# Mutating a minibinder against a Coriobacteriia RNA 2',3'-cyclic phosphodiesterase

Target, RNA 2',3'-cyclic phosphodiesterase (possibly a single domain): MRTFIALELPDNFAAETAALARALHDHVDGRFMKPETYHLTLAFLGDIDERELGLAIEATDAACEGGWPIELSCTGLGTFGRKNDATLWLGIQINDPLAQLVFDLQGQLEARDVSYDAKMFKPHITLARRARIPRVALPDLPFPRAEYATRVTVFKSELSPEGAVYKPLHTVELG

Starting binder: QEEEEEEELFFLVEGKQFIFYKVNGKAKALVITPDGKKFFYDLDIPFDKDFFSKKYKYYVRYFLKR

The two are predicted to dock like this:
């Protein structure tokens, strides 16, 4: 099963992120994500079996033990990919608690021989795929106010004709 | 996975837009201010995996001071 571990967005932050995305709709062509899919990925595991899933859940519990809520503060927008086929994302400011959570999670996954994508951690929330960014000024945009995330969830990712569907498999509360 | 030819980087930070793109293997930057003025720069360094992954951050910081 295709699996990842992520911070869930607090309700107010998710709603304000949706408002940012709506403001972008008139200026950026692309396939905008449904707000219920917004998240900040901590670790991407790819396809894993039931045994590896059990170990990933244990790793998540261990990494989050005694953990505190994580501040989500926006840095701006960015993309990666091609000029006319880019992924548009909302950037999140790295901070010591977030960096520590990712470091601990990676250590706990490694201790259990659960593979994960070891790319450099760039905290972000995907807003749109197949985006085309205009070479003109964007308007003033309503960025989310900083909020604290309190939920770390192991998700199963499924593809459907309507896009990605994320099913929560296990959640740990911080703080 | 596999890189496509028309790679570019876009950022919006503190109201300024940054577009980094490739011309003849070299990195170029377009900076758009909030009032819509466009400024073009030749960075005179390769637009390669090292630029795409980390070096662009120096130029974002540099242009934010302008």
């Amino acid at each position: 099963m295709r699996t990842f571990i992520a911070l869930e967005l607090p309700d107010n932050f998710a709603a304000e992120t949706a408002a940012l995305a709506r403001a972008l709709h008139d200026h950026v062509d692309g396939r905008f994500m449904k707000p219920e899919t917004y998240h900040l990925t901590l670790a991407f595991l790819g396809d894993i079996d039931e045994r590896e899933l059990g170990l990933a859940i244990e790793a998540t519990d261990a990494a989050c033990e005694g953990g505190w809520p994580i501040e989500l503060s926006c840095t701006g927008l960015g993309t990666f990919g091609r000029k006319n086929d880019a992924t548009l994302w909302l950037g999140i400011q790295i901070n010591d608690p977030l960096a520590q959570l990712v470091f601990d999670l990676q250590g706990q996954l490694e201790a259990r021989d659960v593979s994960y994508d070891a790319k450099m951690f760039k905290p972000h929330i995907t807003l749109a795929r197949r985006a085309r960014i205009p070479r003109v000024a964007l308007p003033d945009l309503p960025f989310p106010r900083a909020e604290y995330a309190t939920r770390v969830t192991v998700f199963k990712s499924e593809l459907s004709p309507e896009g990605a569907v994320y099913k929560p498999l296990h959640t740990v509360e911080l703080g | 996975q596999e890189e496509e030819e028309e790679e570019e980087l876009f950022f919006l930070v503190e109201g300024k837009q940054f577009i980094f793109y490739k011309v003849n293997g070299k990195a170029k930057a377009l900076v758009i201010t909030p009032d819509g003025k466009k400024f073009f720069y030749d960075l005179d360094i390769p637009f390669d995996k090292d630029f795409f992954s980390k070096k662009y951050k120096y130029y974002v910081r540099y242009f934010l001071k302008r």

Nothing here was measured experimentally; all structures and binding effects are computational predictions.

## 1. Binder positions 6 and 8

The first mutant had phenylalanine in place of Glu6 and asparagine in place of Glu8, both in the binder's N-terminal loop. Glu6 had grazed the target's Arg82 and Lys83, while Glu8 had rested against Lys83 and formed a salt bridge with Arg135.

Predicted binding came out about level with the starting design, which remained the parent. Phe6 only brushed target Gly81, and Asn8 brushed Thr79 and Phe80. Elsewhere, binder Tyr62 reached target Thr75 and binder Leu30 left Arg135. The Glu8 salt bridge seemed dispensable here, or its loss was offset.

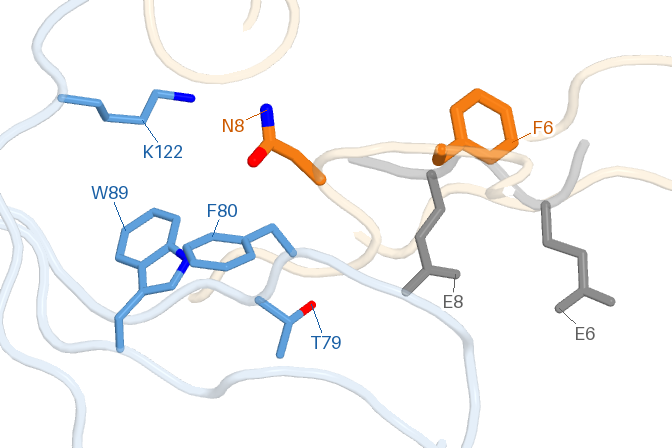
Phe6 and Asn8 near target Thr79, Phe80, Trp89 and Lys122, with the old binder overlaid on the new pose, old side chains gray, new ones orange and target residues blue. In every panel, a dashed line is a polar contact in that particular model; the discussion ignores those that don't recur across predictions.

## 2. Binder positions 7 and 12

Next came valine in place of Glu7 and tyrosine in place of Leu12. Glu7, in the loop, had skimmed target Gly81 and Arg82. Leu12, on the first strand, had made backbone hydrogen bonding with target Leu77 and nestled against Leu77 and Phe143.

In the model this looked like an improvement, and it became the parent. Tyr12 kept the leucine's contacts and also reached target Leu138 and Leu141, whereas Val7 stayed peripheral. The larger ring plausibly covered this hydrophobic patch better, though the mutations were not tested separately.

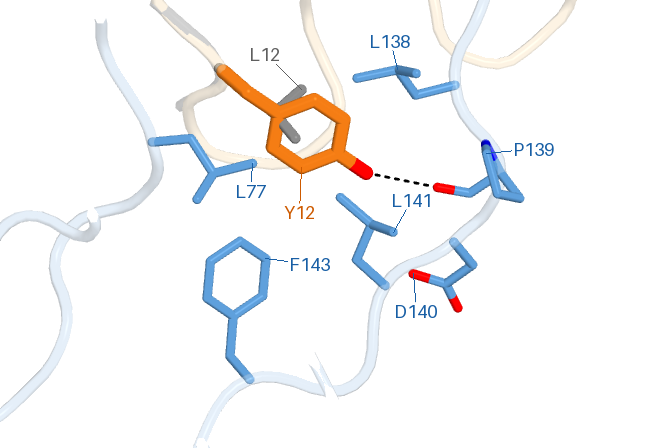
Tyrosine in place of Leu12, among target Leu77, Leu138, Leu141 and Phe143.

## 3. Binder positions 6 and 12

This mutant carried tryptophan in place of both Glu6 and Tyr12. In the parent, Glu6 paired its backbone with target Lys83, and Tyr12 filled the hydrophobic patch beside Leu77.

The pair was expected to weaken binding greatly, and the parent stayed. No reliable complex emerged, so there were no new contacts to read. An indole may have been too bulky for the patch, but Trp6 could also have been responsible.

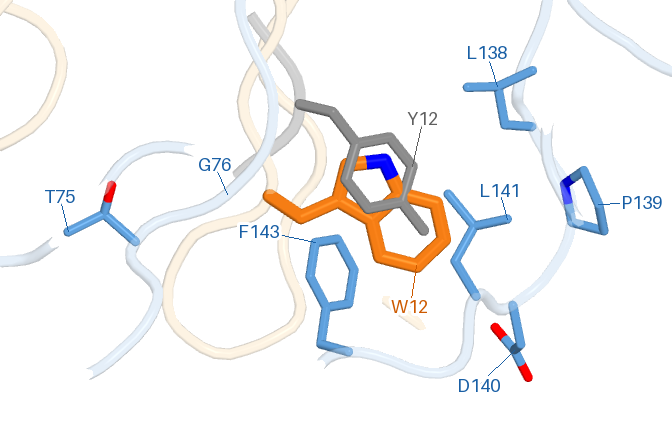
Tryptophan in place of Tyr12, near target Leu138, Leu141 and Phe143.

## 4. Binder positions 8 and 11

Here arginine went in place of Glu8, and glutamate in place of Phe11. Glu8 had sat between the target's Lys83 and Arg135, and Phe11, on the first strand, had lain against Gly78 and Trp89.

These mutations probably impaired binding severely: the model could not settle on a trustworthy pose, and neither was kept. Arginine would bring positive charge to a basic surface, and glutamate would put a charge where a ring had covered Trp89. Either could have been enough.

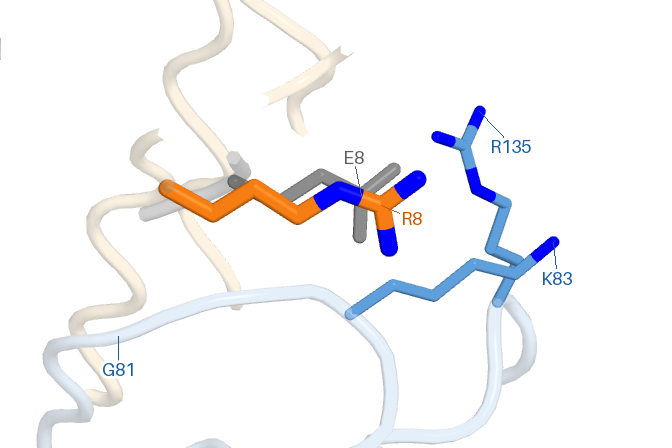
Arginine in place of Glu8, near target Gly81, Lys83 and Arg135.

## 5. Binder positions 2 and 10

The mutations were alanine in place of Glu2 and serine in place of Phe10. Glu2 had no persistent partner. Phe10, on the first strand, had touched target Gly78, Thr79, Leu88 and Ile133, with its backbone hydrogen-bonded to Thr79.

The computed result was a large loss relative to the parent, which was retained. Ala2 made no lasting contact, and Ser10 still hydrogen-bonded to Thr79 but had none of the ring's packing. The binder shifted, bringing its Val7 and Glu8 against target Gly81, while its Phe11 left Gly78 and Trp89 and its Glu6 left Lys83. Backbone pairing apparently needed the ring to hold it in place, although Ala2 was not ruled out.

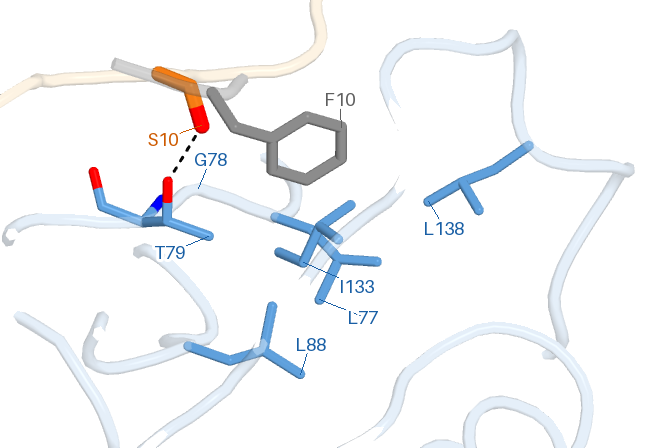
Serine in place of Phe10, near target Gly78, Thr79, Leu88 and Ile133.

## 6. Binder position 6

This mutant had only aspartate in place of Glu6, the loop residue whose backbone paired with target Lys83.

It looked like a step forward in predicted binding and became the parent. Asp6 gave up the backbone pairing and lay against target Arg82, forming a salt bridge, while binder Glu4 gained salt bridges to Lys83 and Arg135. Since the charge was unchanged, the shorter side chain probably helped by reseating the acidic loop against these basic residues.

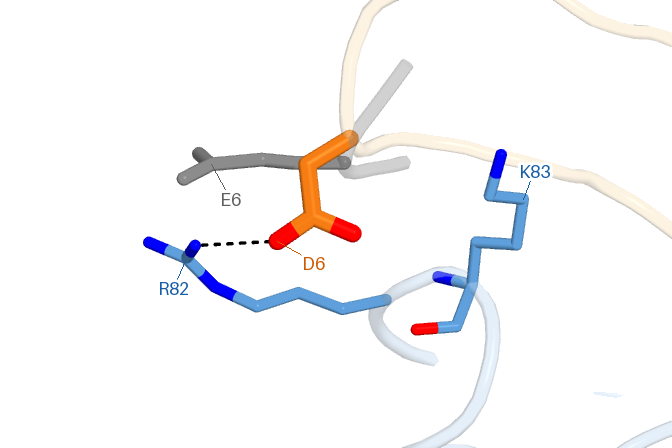
Aspartate in place of Glu6, beside target Arg82 and Lys83.

## 7. Binder positions 7 and 53

Aspartate in place of Val7 was combined with glutamate in place of Ser53. Val7 had just grazed target Lys83, and Ser53, on the first helix, had no regular contact.

The combination was expected to improve binding, and both mutations were carried forward. Asp7 found no stable partner and Glu53 merely brushed target Lys122, while binder Asp6 now paired its backbone with Lys83. Extra negative charge near a basic surface may have helped, but these faint contacts did not show which mutation mattered.

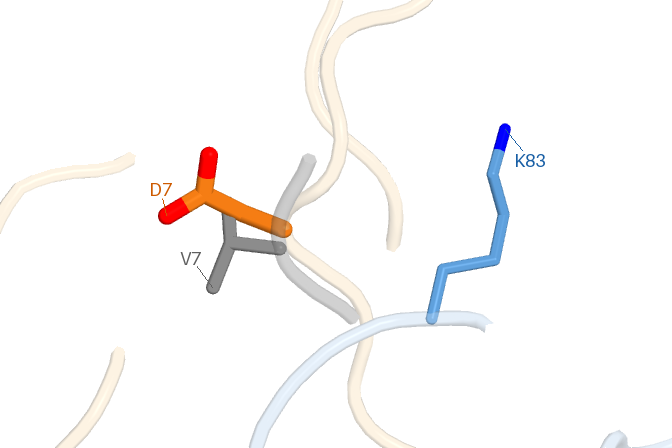
Aspartate in place of Val7, near target Lys83.

## 8. Binder position 57

Histidine went in place of Lys57, a residue of the second helix with no sustained target contact.

Going by the model, this probably impaired binding, and it was dropped. His57 was equally detached, yet binder Phe11 lost touch with target Gly78, and binder Lys38 with Val136. Any effect was presumably indirect.

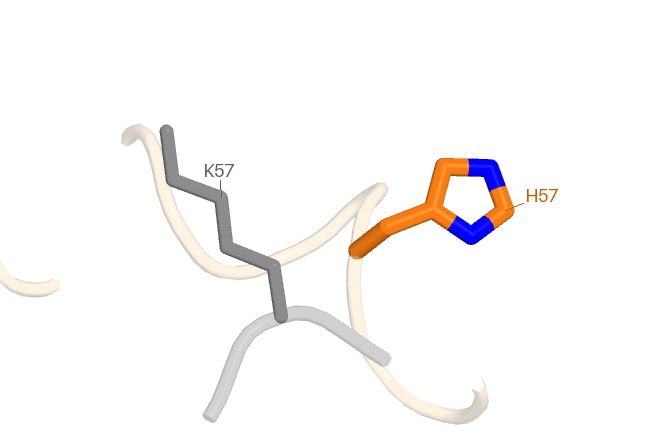
Histidine in place of Lys57, with the old binder overlaid on the new pose and no target residue close enough to draw.

## 9. Binder positions 6 and 12

This mutant restored two starting residues, with glutamate in place of Asp6 and leucine in place of Tyr12. Asp6 had been backbone-paired with target Lys83, and Tyr12 had spanned Leu77, Leu138, Leu141 and Phe143.

Predicted binding fell far below that of the parent, which stayed. Leu12 held Leu77 and Phe143 but fell short of Leu138 and Leu141, although binder Phe10 picked up Leu138. Glu6 only skimmed target Gly81 and Arg82, the binder's Glu4 salt bridges disappeared, and its Lys38 came off Val136. This agreed with the earlier gains without dividing the loss between the two positions.

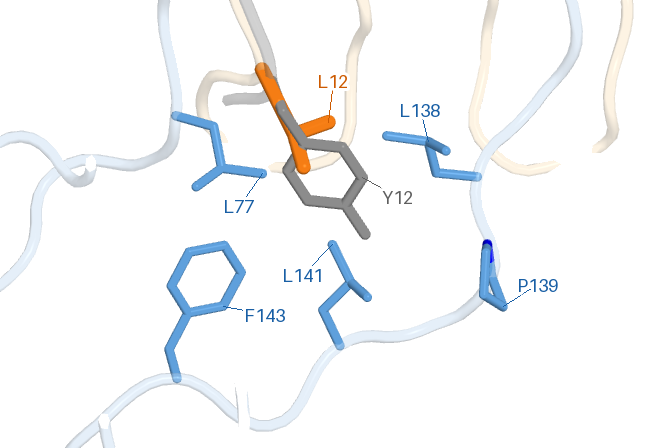
Leucine in place of Tyr12, among target Leu77, Leu138, Leu141 and Phe143.

## 10. Binder positions 16 and 49

Next were phenylalanine in place of Lys16, on the second strand, and leucine in place of Lys49, on the first helix. Neither lysine had engaged the target consistently.

The mutant looked like a long step backward in the model and was set aside. Phe16 found no partner, and Leu49 only brushed target Gly81. The binder's Glu4 salt bridges and its Lys38 contact with Val136 were lost. The new hydrophobic groups buried little against the target, but the contacts did not explain so large a drop.

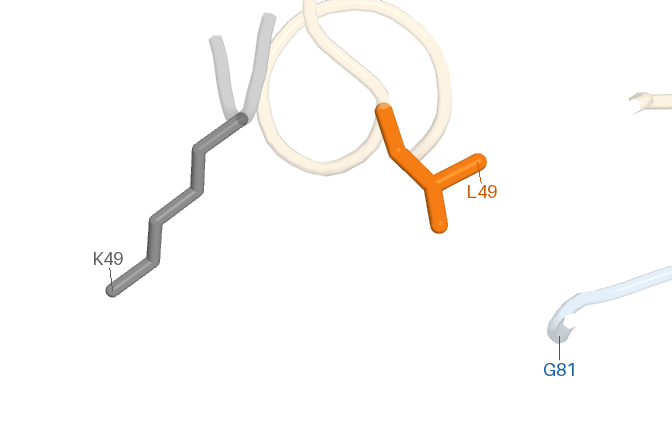
Leucine in place of Lys49, near target Gly81, with the old binder overlaid on the new pose.

## 11. Binder position 49

Leucine in place of Lys49, the helix residue that stood clear of the target, was then tried alone.

It was expected to weaken binding sharply and was not kept. Leu49 made no lasting contact, binder Glu4 again lost its salt bridges, and binder Phe11 left target Gly78. The mutation therefore did not need Phe16 to do harm. Lys49 may have supported the binder's own structure, perhaps by balancing nearby acidic residues.

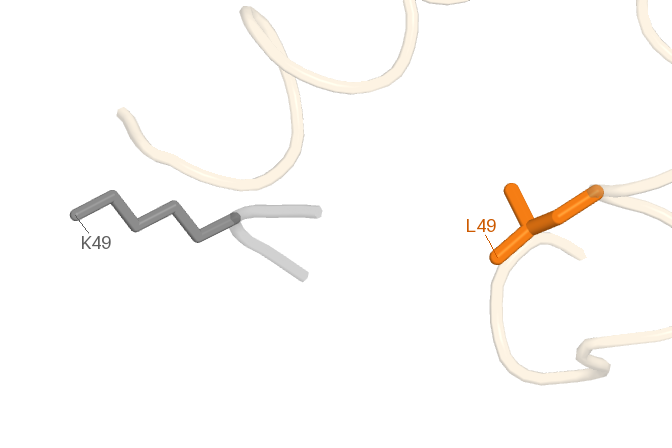
Leucine in place of Lys49, with the old binder overlaid on the new pose and no target residue within drawing range.

## 12. Binder positions 4 and 19

This mutant had glutamine in place of Glu4 and aspartate in place of Ile19. Glu4 had bridged to target Lys83 and Arg135, and Ile19, on the second strand, had leaned against Arg135.

In the prediction, the pair probably impaired binding badly, so the parent stood. Asp19 stayed against Arg135 and formed a salt bridge, but Gln4 only grazed Arg82. The binder's loop rearranged, with Asp6 moving to target Gly81 and Asp7 hydrogen-bonding to the Lys83 backbone. Binder Ile32 lost Arg135, and Lys38 came off Val136. The new salt bridge apparently could not repay the loss of the loop's charge, the isoleucine's nonpolar surface, or both.

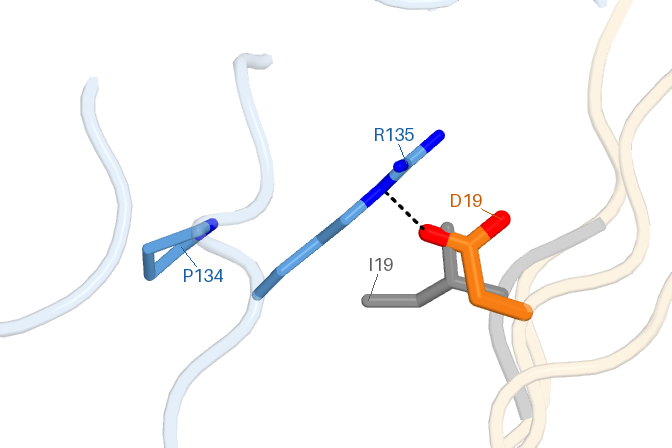
Aspartate in place of Ile19, beside target Pro134 and Arg135.

## 13. Binder position 21

Tryptophan went in place of Tyr21, a second-strand residue that had rested against target Arg135.

The computed outcome was a large loss, and the tyrosine stayed. Trp21 still lay against Arg135, but binder Glu4 no longer bridged to that arginine or to Lys83. Aromatic rings often suit arginine, but the larger one may have fitted poorly among the other binder residues surrounding it.

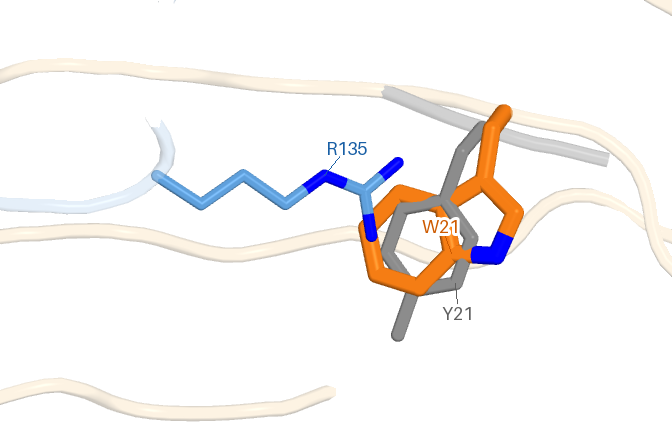
Tryptophan in place of Tyr21, beside target Arg135.

## 14. Binder position 17

Here the mutation was histidine in place of Gln17, on the second strand. The glutamine had hydrogen-bonded to the backbone of target Val136 and Leu138 and touched Ala137 and Leu138.

This looked like a major setback for predicted binding and was discarded. His17 kept all those contacts, and binder Tyr12 even gained a hydrogen bond to the backbone of target Pro139, so the contacts offered no explanation. A flexible amide might meet that backbone with better geometry than a rigid imidazole.

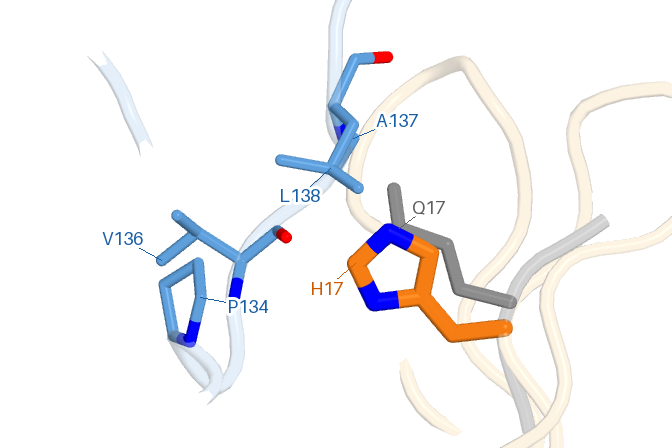
Histidine in place of Gln17, near target Val136, Ala137 and Leu138.

## 15. Binder positions 21 and 55

Tryptophan in place of Tyr21 was paired with tyrosine in place of Lys55. Tyr21 had flanked target Arg135, while Lys55, on the second helix, had no regular partner.

The mutant was expected to weaken binding substantially, and the parent was kept. Trp21 stayed against Arg135, Tyr55 remained off the interface, and binder Lys38 lost its packing with target Val136. The Glu4 salt bridges survived this time, so their loss was unlikely to be the whole trouble with Trp21.

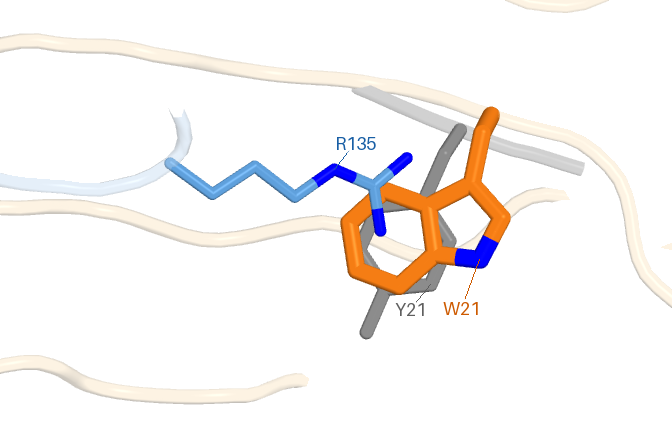
Tryptophan in place of Tyr21 in the mutant also carrying Tyr55, beside target Arg135.

## 16. Binder position 12

This mutant had asparagine in place of Tyr12, whose ring had covered target Leu77, Leu138, Leu141 and Phe143.

The mutation probably impaired binding drastically, since no dependable complex was predicted, and it was not retained. A small polar amide would leave the hydrophobic patch poorly covered. With the leucine and tryptophan mutants, this suggested a need for a hydrophobic side chain of about tyrosine's size.

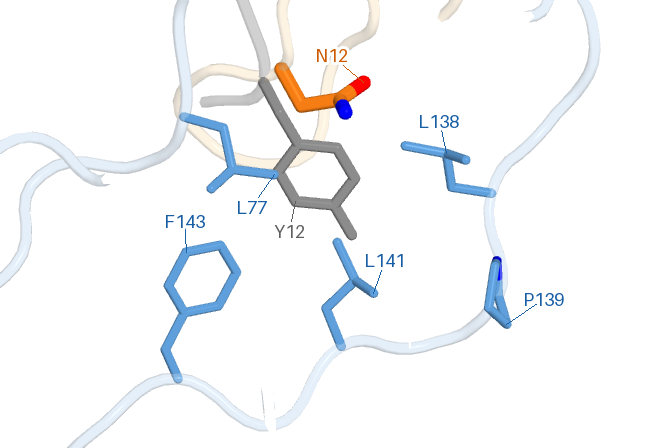
Asparagine in place of Tyr12, overlaid on the parent's pose near target Leu77, Leu138, Leu141 and Phe143.

## 17. Binder positions 21 and 57

Tryptophan in place of Tyr21 was combined with histidine in place of Lys57. Tyr21 had lain against target Arg135, and Lys57 had been clear of the interface.

Predicted binding showed a large loss relative to the parent, which stayed. Trp21 kept Arg135 and His57 found no partner, while the binder's Glu4 salt bridges and its Lys38 contact with Val136 were lost. Each mutation had been unfavorable alone, and neither rescued the other.

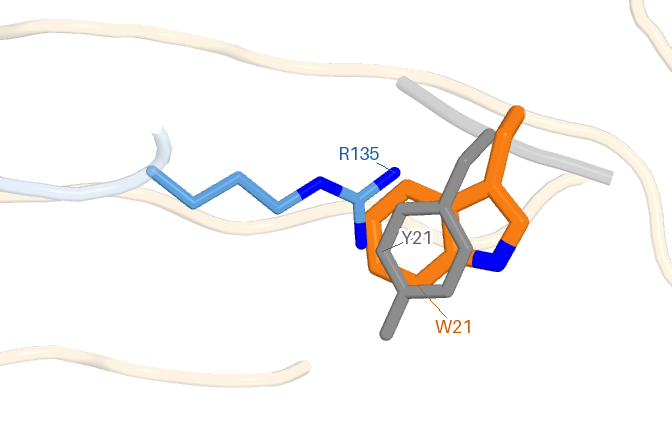
Tryptophan in place of Tyr21 in the mutant also carrying His57, beside target Arg135.

## The best design

The best design was mutant 7, which differed from the start by Asp6, Asp7, Tyr12 and Glu53. It was predicted to bind far better than the starting binder, with a confidently modelled interface.

Final binder: QEEEEDDELFFYVEGKQFIFYKVNGKAKALVITPDGKKFFYDLDIPFDKDFFEKKYKYYVRYFLKR

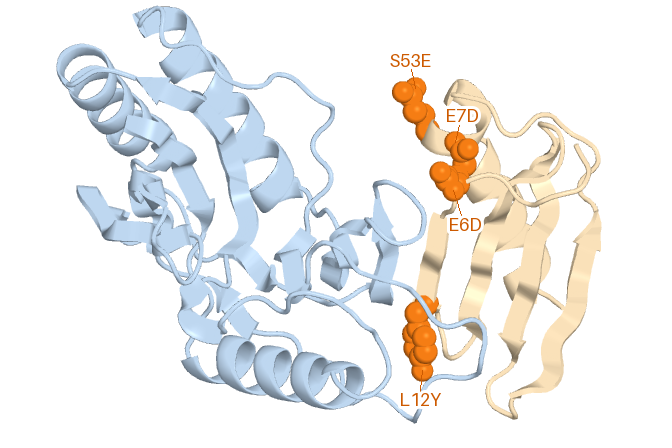
The whole final complex, with the target pale blue, the binder pale orange and side chains that differ from the start as orange spheres.

## What this target wants

The predictions favored a binder strand paired with the target's backbone at Leu77 and Thr79 and held by aromatic side chains. Binder Phe10 covered Gly78, Thr79, Leu88 and Ile133, Phe11 lay against Gly78 and Trp89, and Tyr12 spanned Leu77, Leu138, Leu141 and Phe143. Mutants with small polar or charged residues at these positions fared very badly, as did the one containing Trp12.

Facing the target's basic Arg82, Lys83 and Arg135, the models preferred an acidic loop, with aspartate at binder position 6 and salt bridges from Glu4 and Glu8, although Glu8 was replaceable in one early mutant. Asp7 and Glu53 helped as a pair. Target Arg135 was also cradled by binder Ile19, Tyr21, Leu30 and Ile32, while binder Lys38 and Gln17 hydrogen-bonded to the backbone between Arg135 and Leu138.

The predictions argued against tryptophan at binder position 21, histidine at 17, and giving up Glu4 and Ile19 together for a new salt bridge. They also favored keeping binder Lys49 and Lys57, whose replacement was costly even though neither held a lasting contact with the target.